User: What surface does the binder cover on this target, a bacterial HTH arsR-type domain-containing protein?
Target sequence: MKTPKQLERYFKGAANHHRIAILSLVERQNGATVEKIAAVLGANFKTISQHTKVLVQAGLLNKSYRGRQVHHSLSPYGQSFIRFMKTF
Starting 90-residue minibinder: MFSLSSLSSSSNSKYSKALKFFYEMFMMMKKPSKRLKKKARRLYKKFLKMSPEVQLEAAGIFGEMILSGVDDEKEKEKEIKKLEKLAKKY

The predicted pose of the binder on its target:
């Protein structure tokens, strides 16, 4: 059986690290584009683009279009998710 | 607090809250079939009676489903089977 500490690390760890970081950043910077998210997180554009698409599909991010730019905001579920993760 | 052992009563309450939060979010967001809802609810009730460590692991499986964009019924069933295996182990 994994220790409690190992389980916490697994849950918060690398497997979902980018997605949790993206939600946290969008909470702070409503309307962030993939370019902005990638720059702030120091991550590859393609990697962040893929994660944001998954988060939109999951219902945690909303996207809005302004011309060809996509701006991201937290859905109500995304807001609840990241607020809960902060208490954890 | 990043350690499960630091506040036993508080840690226990924290993990049952996490399990409840992610279970409910899964049920609301992923809208599993009636069959999978029944299985998930039964498993959730079992996990509430188990140790904080198992509760956190179950919460993690529900939480990963929320983050992963799992939407089709076969993928949901695959994840529910992970929860079934976890419950059998304990």
């Amino acid at each position: 059986m994994k220790t409690p500490k190992q389980l916490e690390r697994y849950f918060k760890g690398a497997a979902n690290h980018h997605r949790i970081a993206i939600l946290s950043l969008v909470e702070r910077q409503n309307g962030a584009t993939v370019e902005k998210i990638a720059a702030v997180l120091g991550a590859n554009f393609k990697t962040i683009s893929q994660h944001t698409k998954v988060l939109v599909q999951a219902g945690l991010l909303n996207k809005s279009y302004r011309g060809r730019q996509v701006h991201h905001s937290l859905s109500p579920y995304g807001q609840s998710f990241i607020r809960f993760m902060k208490t954890f | 607090m990043f350690s499960l052992s630091s506040l036993s009563s508080s840690s226990n309450s924290k993990y049952s809250k996490a399990l409840k939060f992610f279970y409910e979010m899964f049920m609301m967001m992923k809208k599993p079939s009636k069959r999978l809802k029944k299985k998930a609810r039964r498993l959730y009730k079992k996990f509430l009676k188990m140790s904080p460590e198992v509760q956190l692991e179950a919460a993690g499986i529900f939480g990963e489903m929320i983050l992963s964009g799992v939407d089709d019924e076969k993928e949901k069933e695959k994840e529910i089977k992970k929860l079934e295996k976890l419950a059998k182990k304990y």

Advisor: It covers a largely hydrophobic, helical surface that includes target L7, Y10, F11, I20, L60, Y77, F81, F84 and F88, with polar R19 and Q57 alongside. The binder meets it mainly through its first and third helices. All structures and binding changes here are computed, and none is confirmed by measurement. Each variant is compared with the template, the best design so far.

User: Binder F2, in a loop, has no steady target contact. Is F to I at position 2 better, worse or a tie?

Advisor: A predicted tie, so the template stays. Isoleucine finds no lasting partner either.

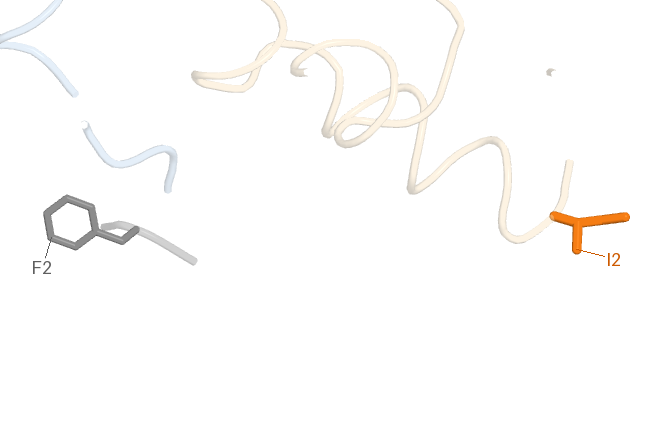
F to I at position 2, with the old binder overlaid on the new pose and no target residue near enough to draw; close-ups show old side chains gray, new ones orange and target residues blue. Dashes in these pictures mark polar contacts in a single prediction; a bond that most other predictions lack is treated as absent in the text.

User: Is binding lost with M to A at position 29, L to W at 56 and L to Q at 67? In the first helix, M29 touches target G59, L60 and Y77. In the third, L56 touches target L7, E8 and F88, while L67 touches target N16, I20 and F81 and hydrogen-bonds to R19 through backbone.

Advisor: Yes, predicted binding declines sharply, and no reliable pose emerges. Three hydrophobic contacts change in size or polarity together, so none can be singled out.

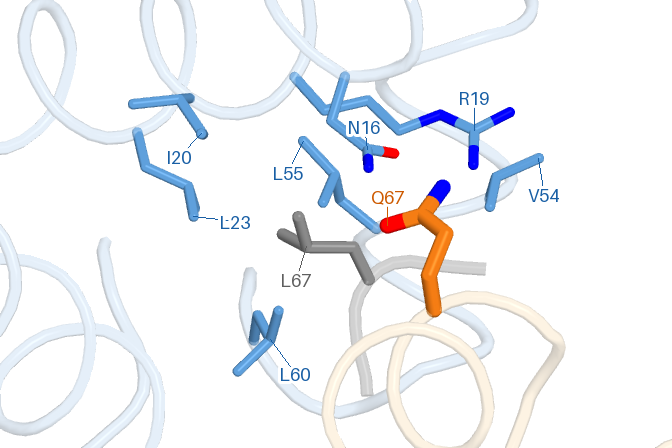
L to Q at position 67, overlaid on the template's pose near target N16, R19 and I20.

User: How would binding shift with M to V at position 1, A to W at 18 and L to F at 67? Binder M1 has no steady contact, and first-helix A18 rests against target F84 and F88.

Advisor: It would likely weaken greatly. The complex cannot be modelled confidently; the larger rings at 18 or 67 may lack room.

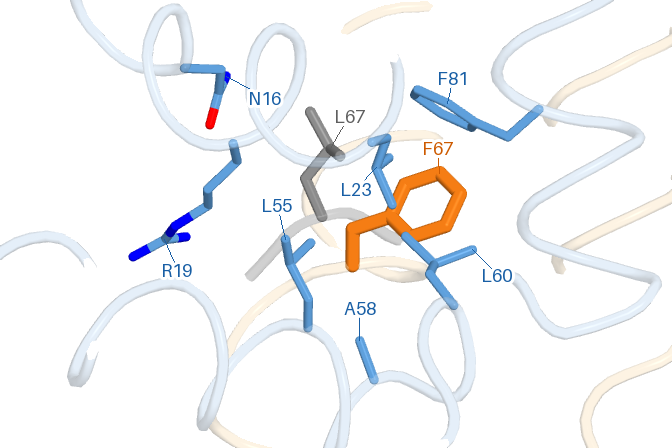
L to F at position 67, overlaid on the template's pose near target R19, L60 and F81.

User: Sort E to Q at position 57, G to A at 63 and S to T at 68: stronger, weaker or no change? Binder E57 has no steady partner, third-helix G63 grazes target F11, and loop residue S68 grazes target R19 and V54.

Advisor: No change is predicted, and the template stays. Binder A63 and L56 now lean on target F11, without evident benefit, while the contacts at 57 and 68 are unchanged.

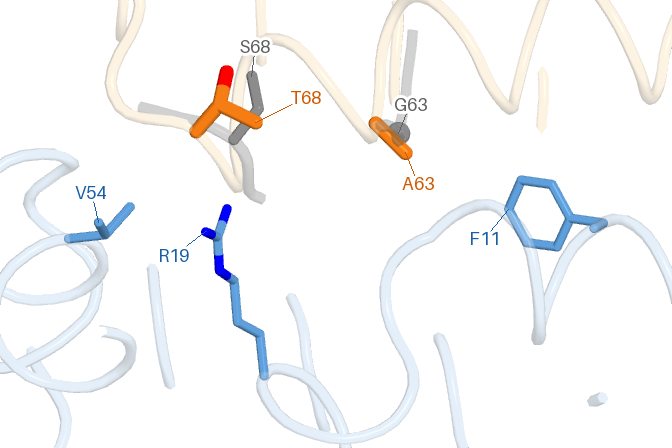
S to T at position 68 and G to A at 63, with target F11, R19 and V54.

User: Should E to L at position 53, G to W at 60 and L to N at 67 be avoided? In the third helix, E53 touches target M1 and G60 just reaches target F11.

Advisor: As a set, yes: predicted binding drops steeply, with no dependable pose. Tryptophan may be too bulky, or asparagine too polar for the spot beside target I20 and F81.

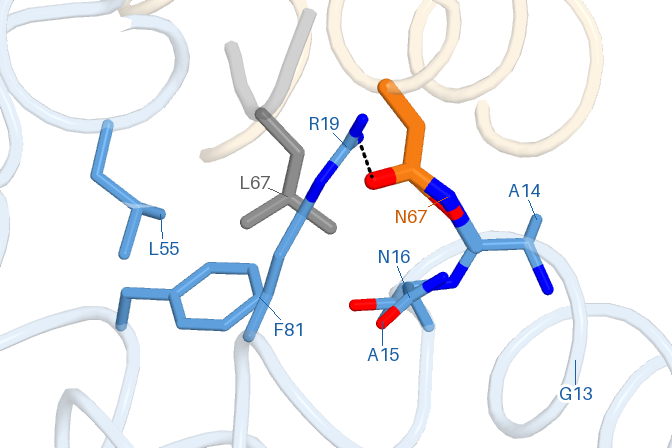
L to N at position 67, with target N16, R19 and F81.

User: Better, worse or tie for K to N at position 14, F to L at 21 and E to L at 64? Binder K14 brushes target E8 and F88, first-helix F21 lies against target S80, F81 and F84, and third-helix E64 hydrogen-bonds to target Y10.

Advisor: Far worse in the prediction, which settles on no clear pose. Losing an aromatic ring or a hydrogen bond could each contribute.

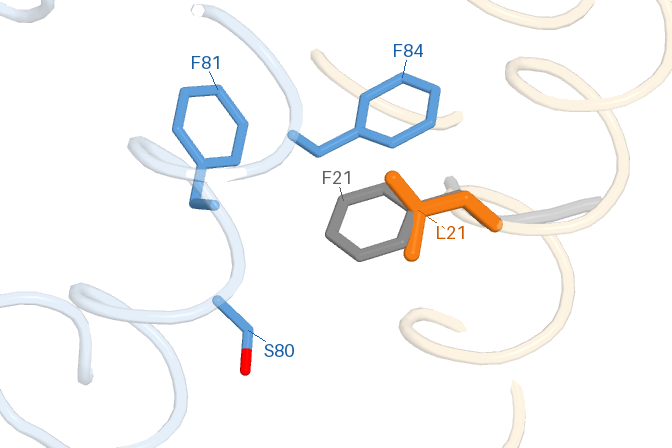
F to L at position 21, overlaid on the template's pose near target S80, F81 and F84.

User: Is binding lost with G to I at position 60, where glycine only skims target F11?

Advisor: No, predicted binding improves, and this becomes the template. Binder I60 nestles against target Y10 and F11. It probably fills space that glycine leaves empty, burying hydrophobic surface against both rings.

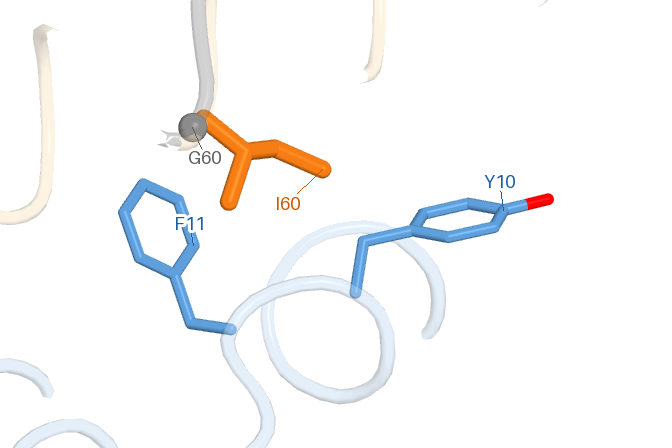
G to I at position 60, with target Y10 and F11.

User: What happens with M to L at position 25, M to Q at 28 and D to Q at 71? In the first helix, M25 touches target Y77, S80 and F81, and M28 touches target Y77. Loop residue D71 hydrogen-bonds to target Q57.

Advisor: Binding would probably strengthen, and all three enter the template. Binder L25 keeps target Y77 and F81, and Q28 keeps Y77. Binder Q71 both rests on target Q57 and hydrogen-bonds to its backbone. Glutamine's longer reach or leucine's lower flexibility may help, but the credit is shared.

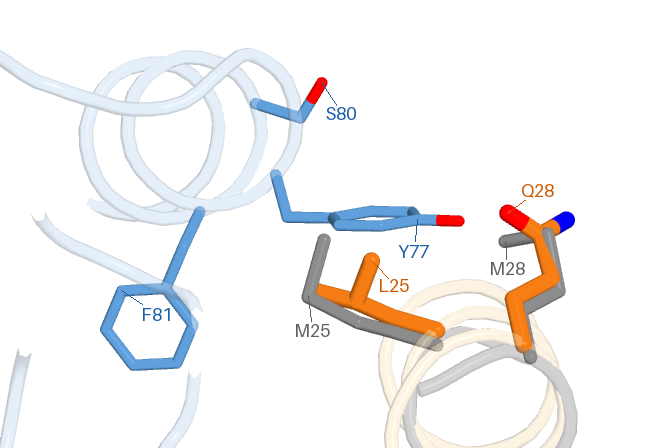
M to L at position 25 and M to Q at 28, with target Y77, S80 and F81.

User: Stronger, weaker or no change for G to A at position 63 alone? Glycine now lightly touches target F11 and F81.

Advisor: A much weaker binder is predicted. Alanine presses on target F11, and binder M29 loses target G59 and L60. This substitution is tolerated in the earlier trio, so context seems to matter: with binder I60 also against F11, the extra methyl may no longer fit.

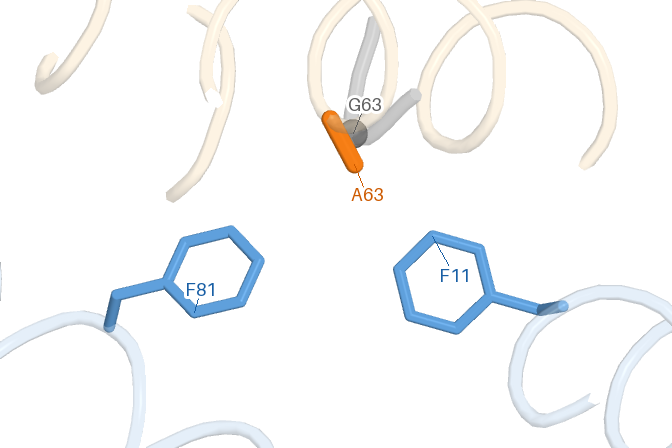
G to A at position 63, with target F11 and F81.

User: Should I avoid S to N at position 3, A to I at 18 and L to K at 56? Binder S3 has no steady contact, A18 meets target F84 and F88, and L56 now meets target Y10.

Advisor: Together, yes, as predicted binding drops. Binder I18 adds target T87 and K56 adds F88, but binder M29 loses target G59 and L60. Binder K14 also nears target K2, a like charge. The larger side chains may unsettle the fit.

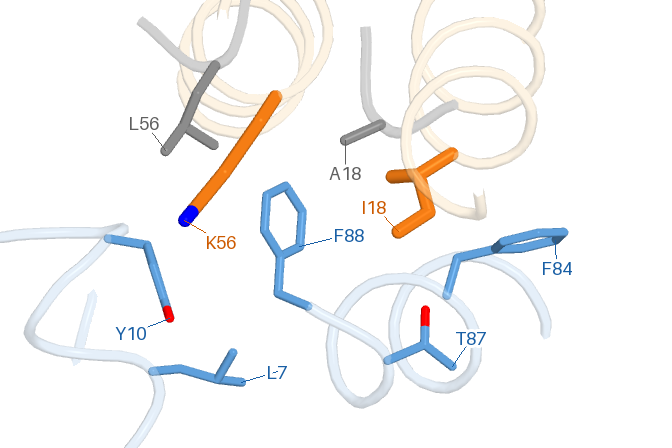
A to I at position 18 and L to K at 56, with target Y10, F84, T87 and F88.

User: How would you tag S to A at position 5, A to I at 18 and K to L at 76? Of these binder residues, only A18 steadily touches the target, at F84 and F88.

Advisor: Far worse, by prediction, with no trustworthy pose. Crowding at 18 is possible, but this variant cannot isolate it.

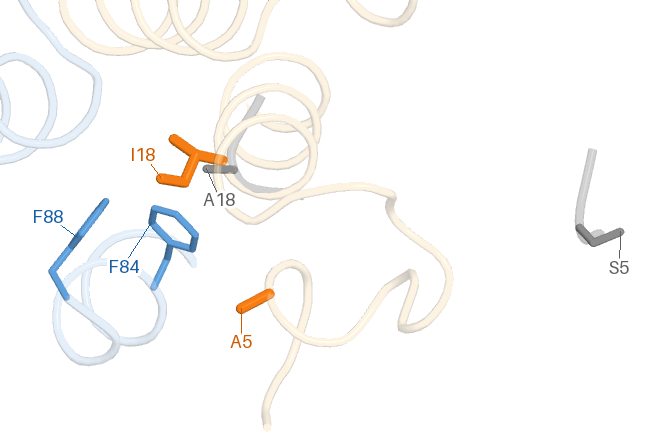
A to I at position 18 and S to A at 5, with target F84 and F88.

User: Is binding lost with S to N at position 3, F to N at 21 and F to L at 47? Binder F21 contacts target S80, F81 and F84; S3 and second-helix F47 have no steady partners.

Advisor: Yes, a large decline is predicted. Binder N21 retains only target F84, suggesting the ring is missed. Binder N3 and L47 stay off the interface, though indirect effects are possible.

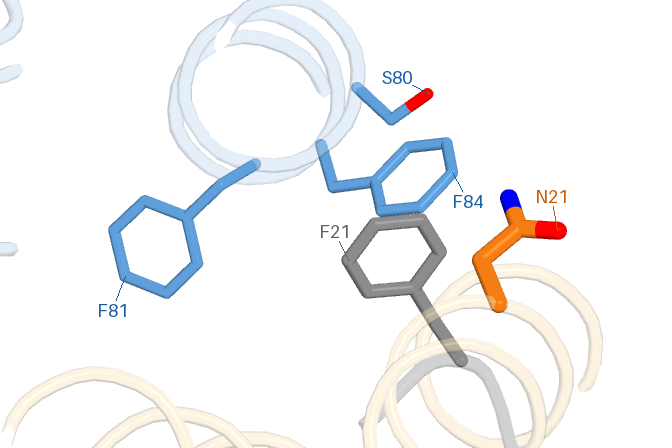
F to N at position 21, with target S80, F81 and F84.

User: How would binding shift with L to I at position 25, E to K at 64 and L to F at 67? Binder L25 touches target Y77 and F81. Binder E64 now touches target F11 and hydrogen-bonds to the backbone of K12, while L67 meets target F11, N16, I20 and F81.

Advisor: It would likely weaken a great deal, and the pose is uncertain. Every replacement of binder L67 so far accompanies a large predicted loss, though always alongside other substitutions. Reversing the charge at 64 could also matter.

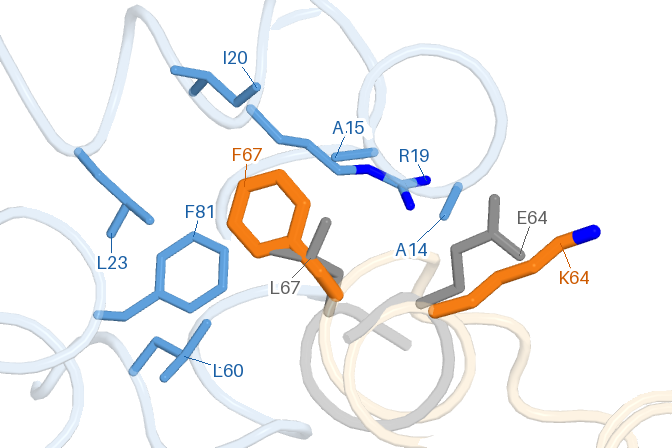
L to F at position 67 and E to K at 64, overlaid on the template's pose near target R19, I20 and F81.

User: Which bin takes L to K at position 56 alone, replacing the leucine against target Y10?

Advisor: Much weaker, as modelled. Lysine touches target F88 instead, and binder L25 loses target F81. A charge probably suits this hydrophobic patch poorly. The contacts do not explain why the earlier trio containing it suffers less.

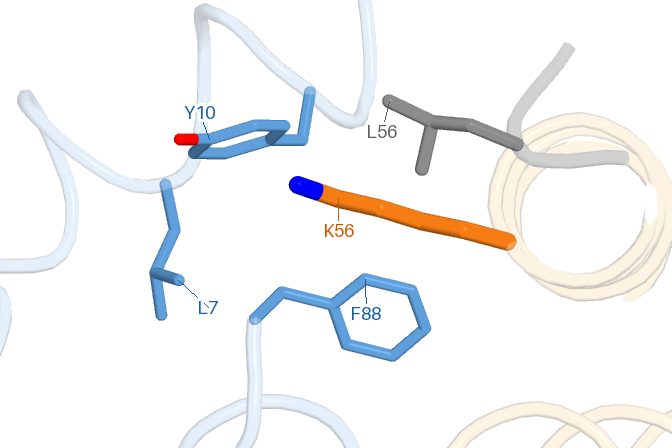
L to K at position 56, with target L7, Y10 and F88.

User: Should F to N at position 21 be avoided on its own? The ring spans target S80, F81 and F84.

Advisor: Yes, predicted binding drops, though less than with the substitutions at 3 and 47 added. Asparagine again keeps only target F84, and binder A18 loses that residue. A small polar group apparently cannot replace the broad aromatic face.

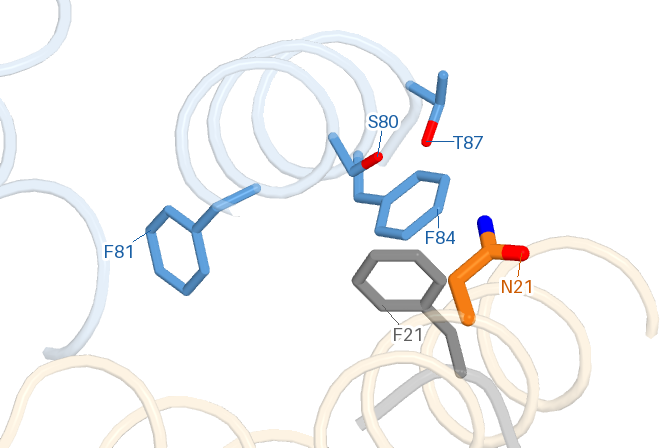
F to N at position 21, with target S80, F81, F84 and T87.

User: Better, worse or tie for K to L at position 76? This fourth-helix lysine has no steady target contact.

Advisor: Far worse is the prediction. Leucine has no steady contact either, yet the pose shifts, and binder Y15 loses target F88. The contacts leave the cause unexplained. This substitution could account for the loss in its earlier trio.

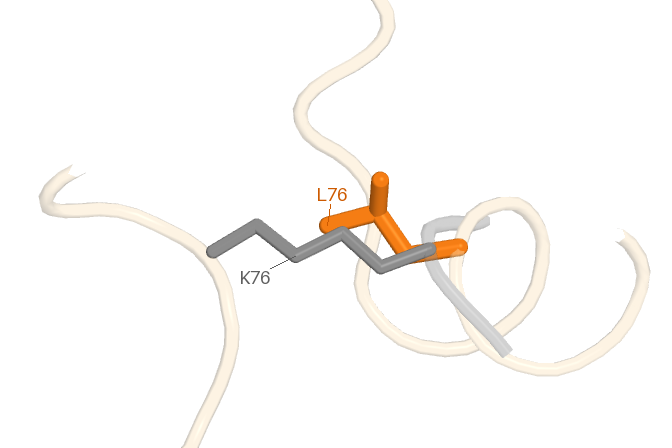
K to L at position 76, with no target residue near enough to draw.

User: Is binding lost with L to V at position 56, where leucine meets target Y10?

Advisor: Yes, predicted binding falls sharply. Valine contacts target L7 instead, and binder I60 loses target F11. Since lysine also fares poorly, leucine's length and shape seem to matter along with its hydrophobicity.

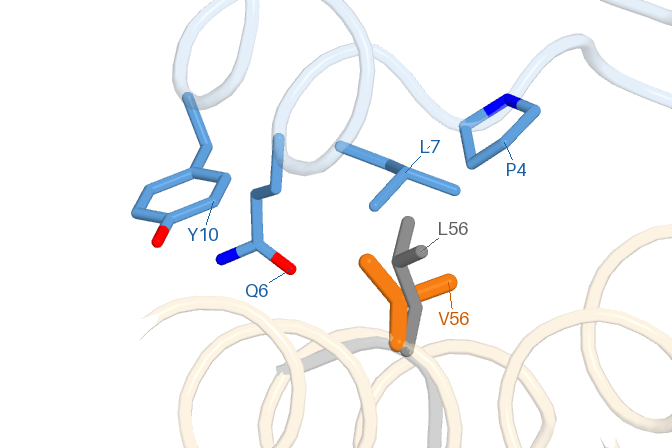
L to V at position 56, with target P4, Q6, L7 and Y10.

User: What would I to A at position 66 do? This third-helix isoleucine sits against target L60 and F81.

Advisor: Binding would likely weaken greatly, and no convincing pose is found. Alanine presumably leaves a gap in the hydrophobic center of the interface.

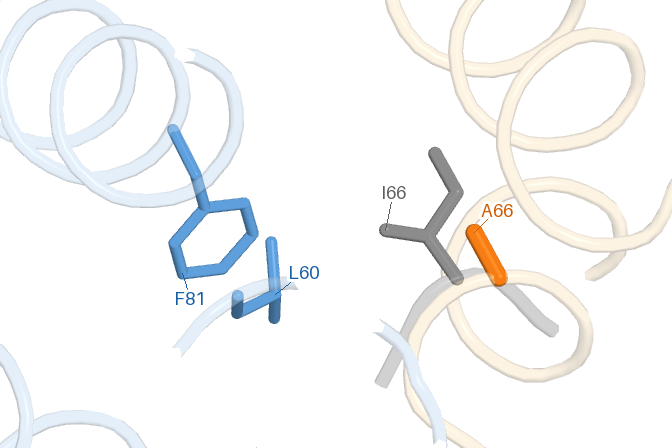
I to A at position 66, with target L60 and F81.

User: Stronger, weaker or no change for I to L at position 66, against the same two target residues?

Advisor: Much weaker, according to the prediction. Leucine keeps target F81 but loses L60, and binder L56 leaves target Y10. The two side chains are the same size, so isoleucine's branching probably provides the fit.

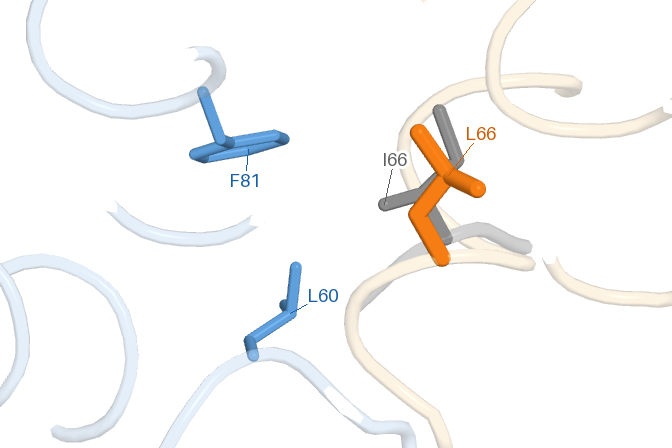
I to L at position 66, with target L60 and F81.

User: Which design is best overall?

Advisor: The template with G to I at position 60, M to L at 25, M to Q at 28 and D to Q at 71. It is predicted to bind far better than the start, with a confidently modelled interface.
Final sequence: MFSLSSLSSSSNSKYSKALKFFYELFMQMKKPSKRLKKKARRLYKKFLKMSPEVQLEAAIIFGEMILSGVQDEKEKEKEIKKLEKLAKKY

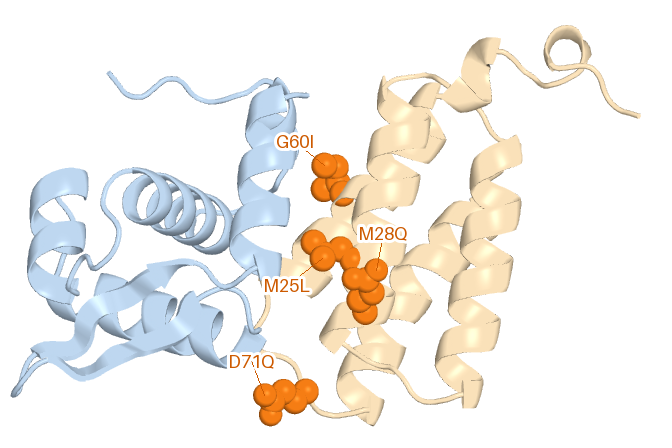
The whole final complex, with the target pale blue, the binder pale orange and the side chains that differ from the start as orange spheres.

User: What does this target want from a binder?

Advisor: The predictions favor closely fitted hydrophobic side chains. On the binder's third helix, that means isoleucine at 60 against target L7, Y10 and F11, leucine at 56 against Y10, and isoleucine at 66 against L60 and F81. On its first helix, they favor an aromatic ring at 21 over target S80, F81 and F84. Leucine at 25 and glutamines at 28 and 71, facing target Y77 and Q57, are favored as a group.

Binder A18, F22, M29, E64 and L67 also carry the modelled interface, though none is changed alone. The predictions argue against lysine or valine at 56, asparagine at 21, alanine or leucine at 66, alanine at 63 once I60 is present, and leucine at 76, even though that position lies off the interface.